A minibinder against a HAD family hydrolase

The starting design is a 67-residue minibinder that lays two helices against a HAD family hydrolase from Pseudomonadota. All structures and binding effects described here are computed, not measured.

Target: MILFLDFDGVLHPEYDGQPTPADRQFCHLERFEAVMRDFPHVEIVISSMWRYEFTLDQLRAQFSPDIAARIIDMTPQTERIDGKYLPARREGEILDWITAAGREDAPWVALDDADWQFQKHRDRLVTCTWYIGLDDTTAETLRTALRNEGHMT

Starting design: QRRRLREFRRKLRKELRPVFFLFRRRIAAARSSSGSSPAEILQIAARFFYDFRRIREALEAQLAAEV

Backbone model:
Amino acid sequence: MILFLDFDGVLHPEYDGQPTPADRQFCHLERFEAVMRDFPHVEIVISSMWRYEFTLDQLRAQFSPDIAARIIDMTPQTERIDGKYLPARREGEILDWITAAGREDAPWVALDDADWQFQKHRDRLVTCTWYIGLDDTTAETLRTALRNEGHMT
Amino acid sequence: QRRRLREFRRKLRKELRPVFFLFRRRIAAARSSSGSSPAEILQIAARFFYDFRRIREALEAQLAAEV
Repeated sequence: MILFLDFDGVLHPEYDGQPTPADRQFCHLERFEAVMRDFPHVEIVISSMWRYEFTLDQLRAQFSPDIAARIIDMTPQTERIDGKYLPARREGEILDWITAAGREDAPWVALDDADWQFQKHRDRLVTCTWYIGLDDTTAETLRTALRNEGHMT
Repeated sequence: QRRRLREFRRKLRKELRPVFFLFRRRIAAARSSSGSSPAEILQIAARFFYDFRRIREALEAQLAAEV
């Protein structure tokens, strides 16, 4: 079981072209980690734009040690826009990682606010509202999705 | 409607974030390497505008398909 994790609009609200205020950064991290502790077998792959600026170790450092140890990789950076996955770019990056990792048969869930970037596999997306992020309602939706995909193993 | 245009602009801005980041990174790398040329800078700029246009067109097509 793999969770593809976005940051902006998920672990904190997004501010539409403005930087997230320092006192709001990762304000939903505790809620996210509580969900992940309920599903200790789920591996995490980072799909956030933050992977362009920060190394995997720097991104892991934002999390509690037990959750950080479960963050195994990041999705690939797009070197060229060729139209192959547009407008479903986030979904395409996820599928490229799955293929490169040899994980085609692994169940997966995405936690993301950019629902327009998923088309073929919308049923695997747990959508956050971008100006809220991971609230209690969305956290329960994530638990349901992780339970349902876990039963398919 | 005006809400759809605002959402389009927000989505476009979000889609373009990696394009802007890669452009800045490529320009910085070109300037720090010995022998960078005007042709190399123009090639980086041409790639940026190509990527920008492709993303804009794809998002426009998606919105046109949504009624």

The binder's first helix makes most of the contacts. Its Arg13, Lys14 and Arg17 form salt bridges with the target's Asp8, Glu14, Asp16 and Asp113, while its Pro18 and Phe21 rest on the target's Met49 and Tyr52. The second helix runs along the target loop from Arg80 to Pro87. Each step mutates the binder and is compared with the reference, the best design so far.

The first step is Phe21Pro/Arg54Trp. Phe21 covers the target's Met49, Tyr52 and Glu53, and Arg54 grazes its loop around Gly83. The calculation strongly disfavors the pair, and no reliable binding pose emerges. Proline may distort the helix while removing a broad packing surface, though the tryptophan could also be responsible.

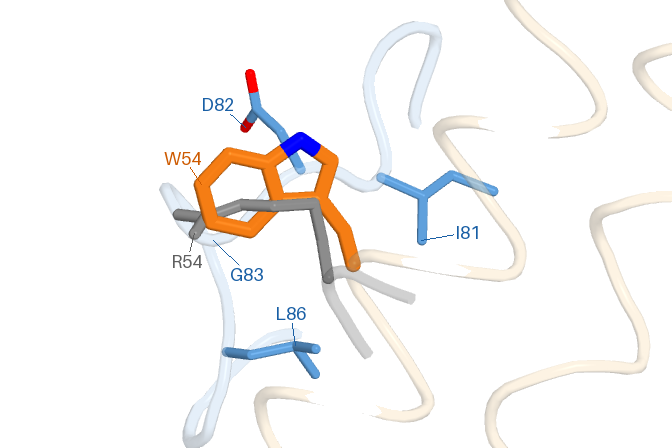
Arg54Trp beside target Ile81, Asp82, Gly83 and Leu86, with the old side chain gray, the new one orange and target residues blue. These views use one predicted model apiece and draw its polar contacts as dashes; the text goes by what most predictions agree on, which may be fewer bonds.

Leu42Ala/Val67Gln changes a second-helix residue and the binder's terminus, neither in steady contact with the target. It is favored by the calculation and becomes the reference. The new residues make no lasting contact either, so the interface does not explain the gain.

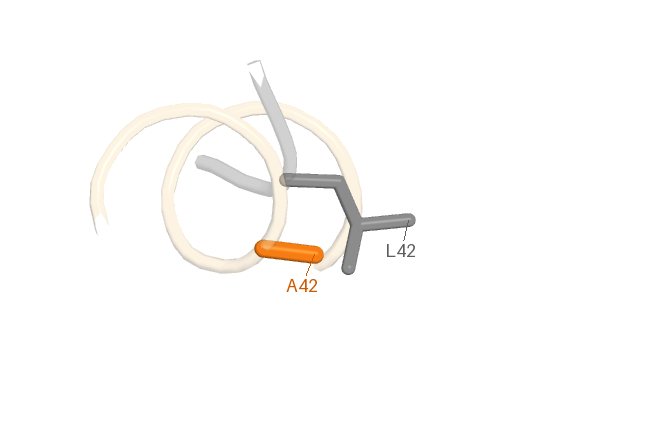
Leu42Ala, with no target residue near enough to draw.

In Phe21Glu/Tyr50Asn, the phenylalanine had packed against the target's Met49 and Glu53, and the tyrosine had brushed its Asp82. This step is disfavored. Glu21 reaches target Tyr52 but brings a negative charge close to target Glu53, a likely source of repulsion. Asn50 has no steady partner.

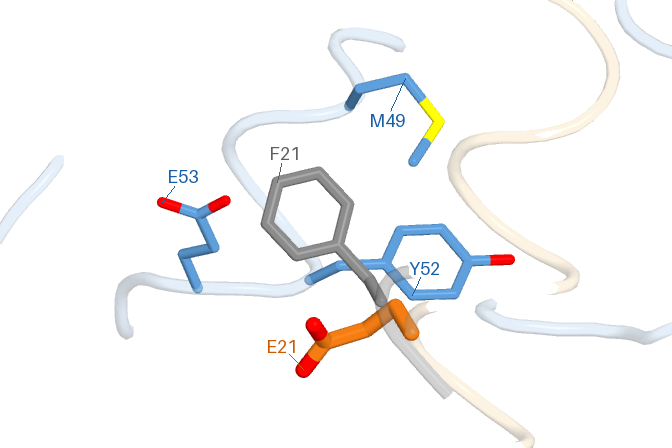
Phe21Glu with target Met49, Tyr52 and Glu53.

Lys14His/Phe21Thr/Ile55Trp replaces the lysine bridging target Glu14 and Asp113, the same phenylalanine, and an isoleucine lying on target Leu86. The calculation disfavors the combination. His14 hydrogen-bonds to the target's Glu14 but forms no salt bridge, Thr21 touches only its Tyr52, and Trp55 shifts onto its Ile81, Lys84 and Tyr85. A mostly neutral histidine probably suits this acidic pocket less well, but any of the mutations could contribute.

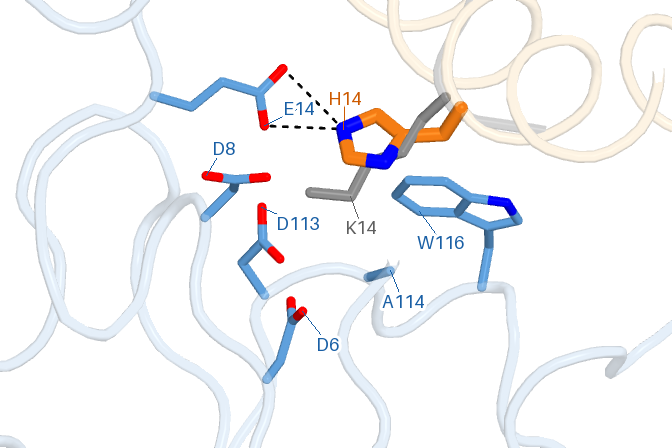
Lys14His among target Asp6, Asp8, Glu14, Asp113 and Trp116.

Next comes Arg26His/Arg47Met, where Arg26 pairs with target Glu79 and Arg47 skims target Arg80 and its neighbors. The calculation is indifferent, and the reference stays. His26 hydrogen-bonds to the Glu79 backbone and Met47 packs on Arg80, perhaps offsetting the lost salt bridge.

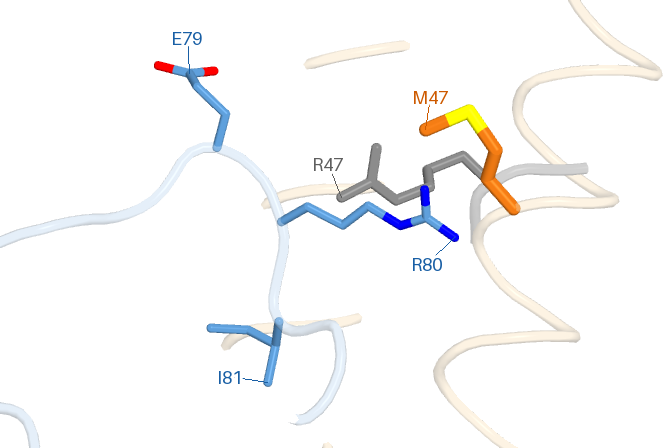
Arg47Met near target Glu79, Arg80 and Ile81.

Phe21Asn/Gln62Tyr alters the contact with target Met49 and Glu53, along with a glutamine that rests on target Pro87 and hydrogen-bonds to the backbone of target Trp116. The result is disfavored. Tyr62 gives up that bond, though it gains contacts with the target's Gln119 and Arg122. Asn21 touches only target Tyr52, and a small polar residue seems a poor substitute for the ring.

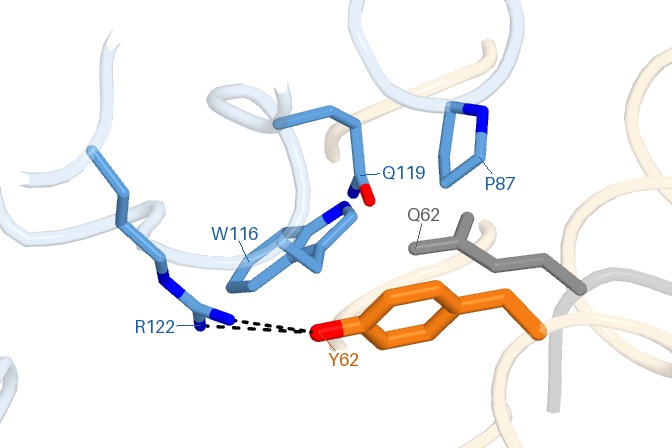
Gln62Tyr against target Pro87, Trp116, Gln119 and Arg122.

Glu15Ala/Tyr50Phe/Gln62Glu revisits the binder's Tyr50 and Gln62 and replaces Glu15, which pairs with target Arg89 and hydrogen-bonds to target Trp116 and Gln117. It is strongly disfavored by the calculation. Ala15 hardly reaches Arg89, Phe50 has no steady contact, and Glu62 lacks the amide that could donate to the Trp116 backbone. Losing polar contacts on both helices at once may explain the large drop.

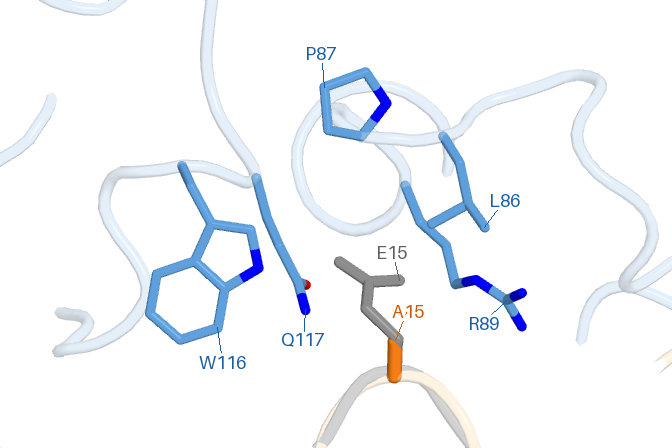
Glu15Ala with target Arg89, Trp116 and Gln117.

With Arg13Lys/Glu15Leu, the same glutamate changes alongside an arginine paired with target Asp16. The calculation disfavors this too. Lys13 preserves its salt bridge, whereas Leu15 packs on target Gln117 and bonds to target Arg89 only through its backbone. A hydrophobic side chain may sit badly among these polar groups.

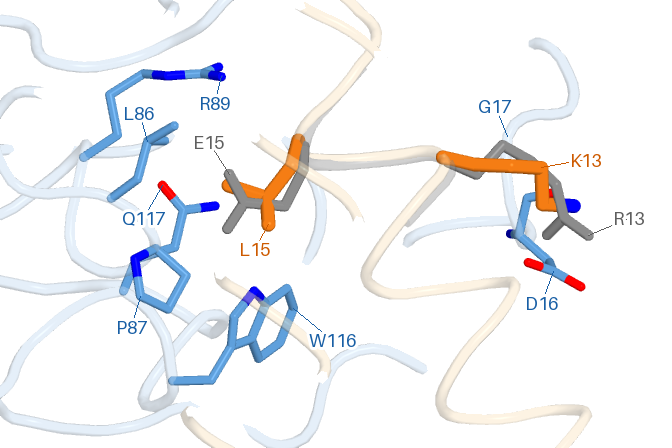
Glu15Leu and Arg13Lys with target Asp16, Arg89, Trp116 and Gln117.

Arg24Lys/Arg26Met swaps an arginine with no steady partner and the one paired with target Glu79. The step is disfavored. Neither replacement holds the target, and the binder's Leu22 loses its packing on target Tyr52 and Glu79. Unlike histidine earlier, methionine offers nothing in return for the salt bridge, which may matter.

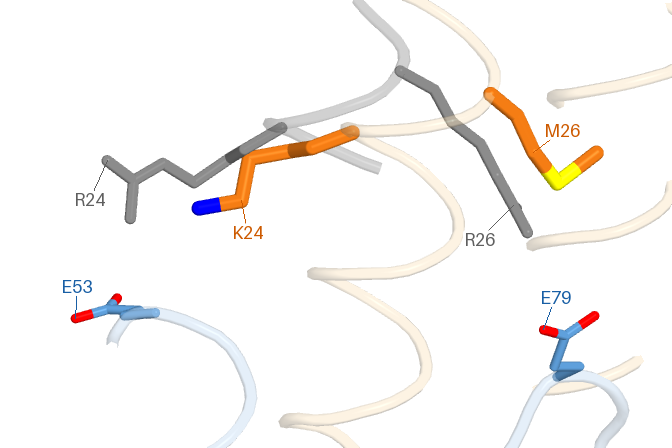
Arg26Met and Arg24Lys near target Glu53 and Glu79.

In Pro18Leu/Arg54Leu, the proline had sat on the target's Met49 and Tyr52, and the arginine had barely met its Gly83 and Leu86. The calculation favors the pair, which is carried forward. Leu18 keeps the proline's partners and extends to target Ile81 and Arg89, while Leu54 settles on Gly83 and Leu86. Fuller hydrophobic packing plausibly outweighs the accompanying loss of polar contacts from the binder's Arg25 and Arg26.

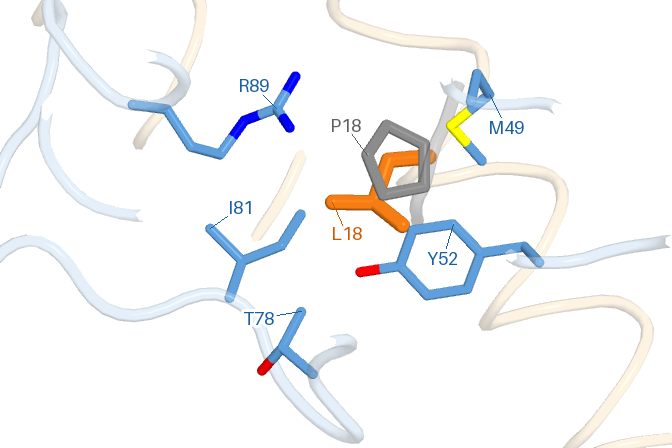
Pro18Leu among target Met49, Tyr52, Thr78, Ile81 and Arg89.

Leu22Met/Leu59Val changes leucines that pack on target Glu79 and Ile81, and on target Trp116, respectively. This is disfavored. Met22 trades Ile81 for target Tyr52, and the shorter Val59 no longer reaches the tryptophan. Either loss could count, as could the vanished salt bridge between binder Glu15 and target Arg89.

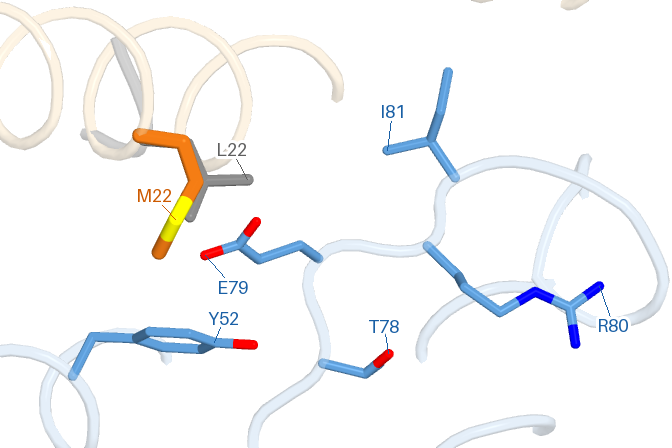
Leu22Met with target Tyr52, Glu79 and Ile81.

Leu22Gln/Ile55Phe takes the same Leu22 together with the isoleucine on target Leu86. Again the calculation disfavors the change. Gln22 hydrogen-bonds to the backbone of target Thr78 and Arg80, and Phe55 spreads across that loop. However, binder Leu18 leaves target Ile81 and binder Arg17 loses its salt bridge to target Asp8, suggesting that the new contacts displace useful ones.

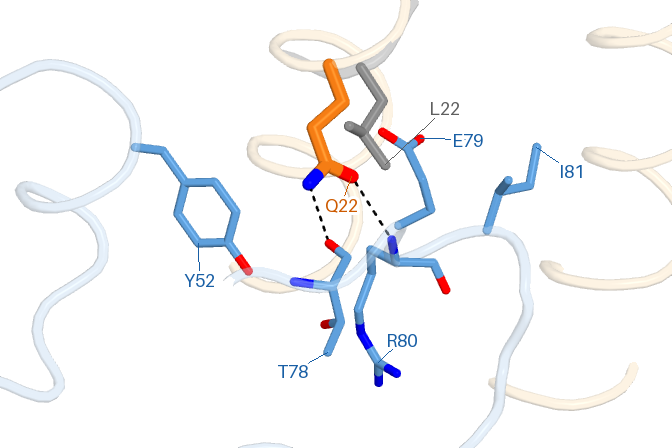
Leu22Gln beside target Thr78, Glu79, Arg80 and Ile81.

Lys11Arg/Glu15Ser/Ala58Val involves a lysine on target Trp116, the glutamate paired with target Arg89, and an alanine on target Leu86 and Pro87. The calculation shows no clear preference, so the reference holds. Arg11 and Val58 keep their predecessors' partners, while Ser15 only brushes target Trp116 and Gln117. The glutamate's bonds thus appear dispensable in this combination.

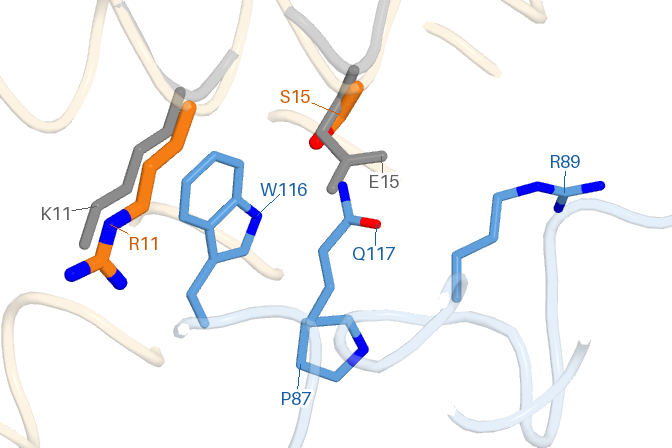
Glu15Ser and Lys11Arg near target Arg89, Trp116 and Gln117.

Arg13Phe/Phe21Leu replaces the partner of target Asp16 and the ring on target Met49, Tyr52 and Glu53. It is neither favored nor disfavored, and is not kept. Phe13 makes no steady contact, so that salt bridge seems expendable. Leu21 still packs on Tyr52 and Glu53, suggesting that this position needs hydrophobic bulk more than an aromatic ring.

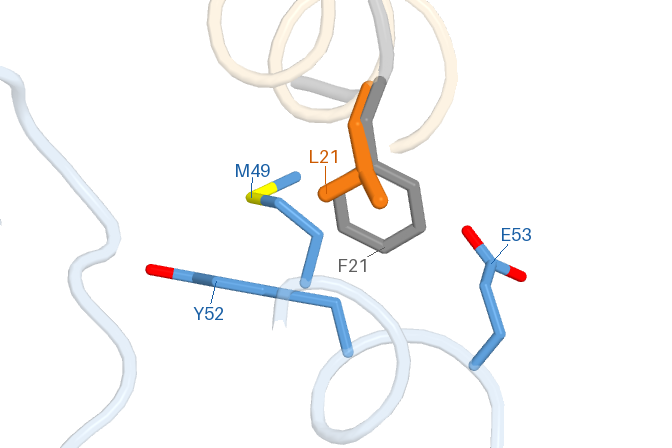
Phe21Leu with target Met49, Tyr52 and Glu53.

In Arg10Tyr/Lys11Arg/Val19Pro, the old residues touch target Asp16 and Trp130, target Trp116, and target Ile81, respectively. Favored by the calculation, this becomes the new reference. Tyr10 packs against the target's Glu14, Asp113, Trp116 and Trp130 and hydrogen-bonds to Asp113, while binder Arg6 and Glu7 also engage Trp130. Arg11 and Pro19 keep the old partners. A ring with a hydroxyl suits this aromatic and acidic patch, making tyrosine the likeliest contributor, though it is not tested alone.

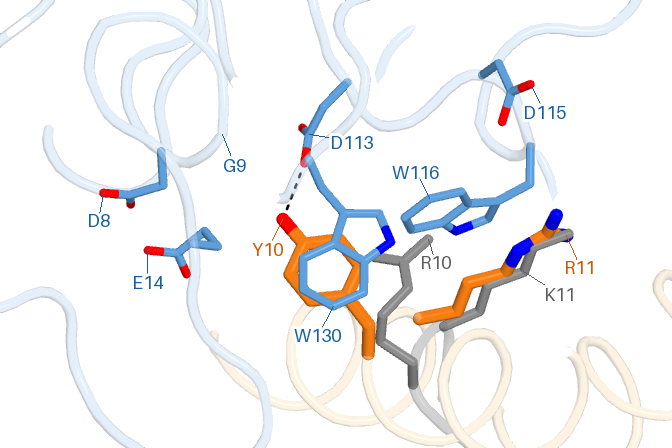
Arg10Tyr and Lys11Arg with target Glu14, Asp113, Trp116 and Trp130.

Arg47Glu/Ala58Val changes an arginine without steady contacts and the alanine on target Leu86. The calculation disfavors it. Glu47 finds no partner, Val58 only grazes target Pro87, and binder Leu18 and Pro19 both lose target Ile81. Valine was tolerated in an earlier combination, so the cause may lie in the charge reversal or the changed surroundings.

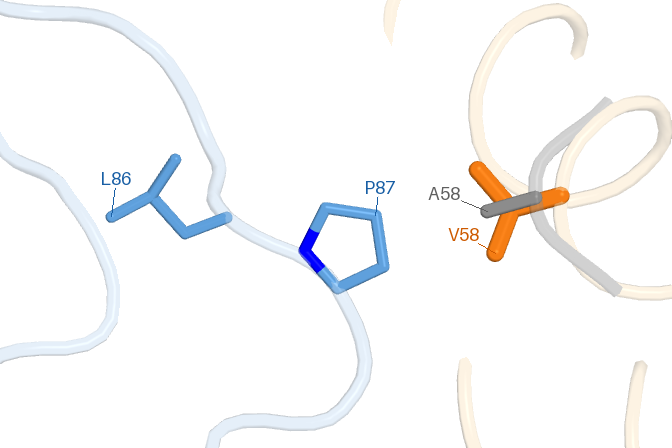
Ala58Val beside target Leu86 and Pro87.

Arg11Thr/Asp51Gln alters residues resting on target Trp116 and Ile81, respectively, and is disfavored. Both contacts survive, and Gln51 adds hydrogen bonds to the backbone of target Gly83 and Lys84. Elsewhere, binder Arg26 loses target Glu79 and binder Ile55 loses Ile81, but the contacts give no clear explanation.

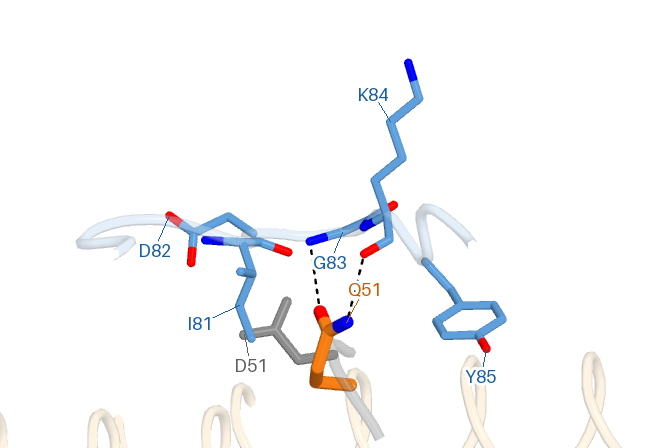
Asp51Gln along target Ile81, Gly83 and Lys84.

Arg25Lys/Ile55Trp replaces an arginine paired with target Glu79 and the isoleucine now lying on target Ile81. The calculation disfavors the pair. Lys25 scarcely reaches Glu79, and Trp55 covers Ile81 and target Leu86 while several first-helix contacts disappear. The lost salt bridge may matter, and the large ring may shift the binder.

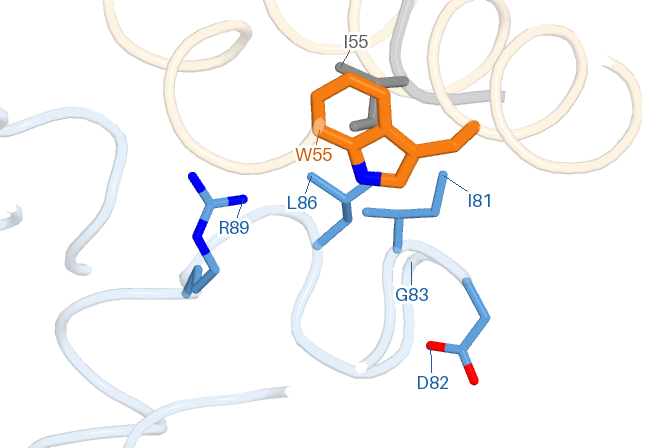
Ile55Trp near target Ile81, Gly83, Leu86 and Arg89, with the old binder laid onto the new pose.

The best design overall carries Leu42Ala/Val67Gln, Pro18Leu/Arg54Leu and Arg10Tyr/Lys11Arg/Val19Pro. The calculation strongly favors it over the start and predicts its interface with confidence.

Final design: QRRRLREFRYRLRKELRLPFFLFRRRIAAARSSSGSSPAEIAQIAARFFYDFRLIREALEAQLAAEQ

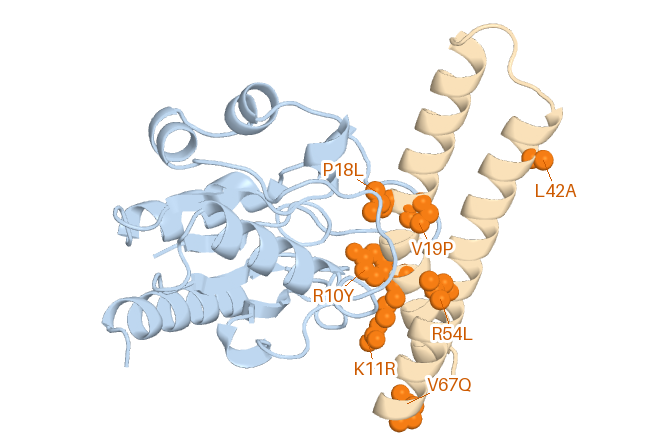
The final complex, with the target pale blue, the binder pale orange and side chains that differ from the start as orange spheres.

For this target, the predictions favor a first helix that combines positive charge with hydrophobic packing. Binder Lys14 and Arg17 serve the acidic pocket of target Asp6, Asp8, Glu14 and Asp113, and Tyr10 lies against target Trp116 and Trp130. Leucine at binder position 18 and phenylalanine or leucine at 21 cover the patch around target Tyr52, with Leu22, Arg25 and Arg26 facing target Glu79. Position 15 does best with glutamate, though serine can be tolerated. On the second helix, the predictions favor moderate hydrophobic side chains, Leu54 and Ile55, beside the target's Ile81 loop, and Gln62 bonding to its Trp116 backbone.

They argue against proline or polar residues at binder position 21, alanine or leucine at 15, and large aromatics at 54 or 55. Because every step combines mutations, these preferences remain inferences, and additional contacts alone do not ensure better predicted binding.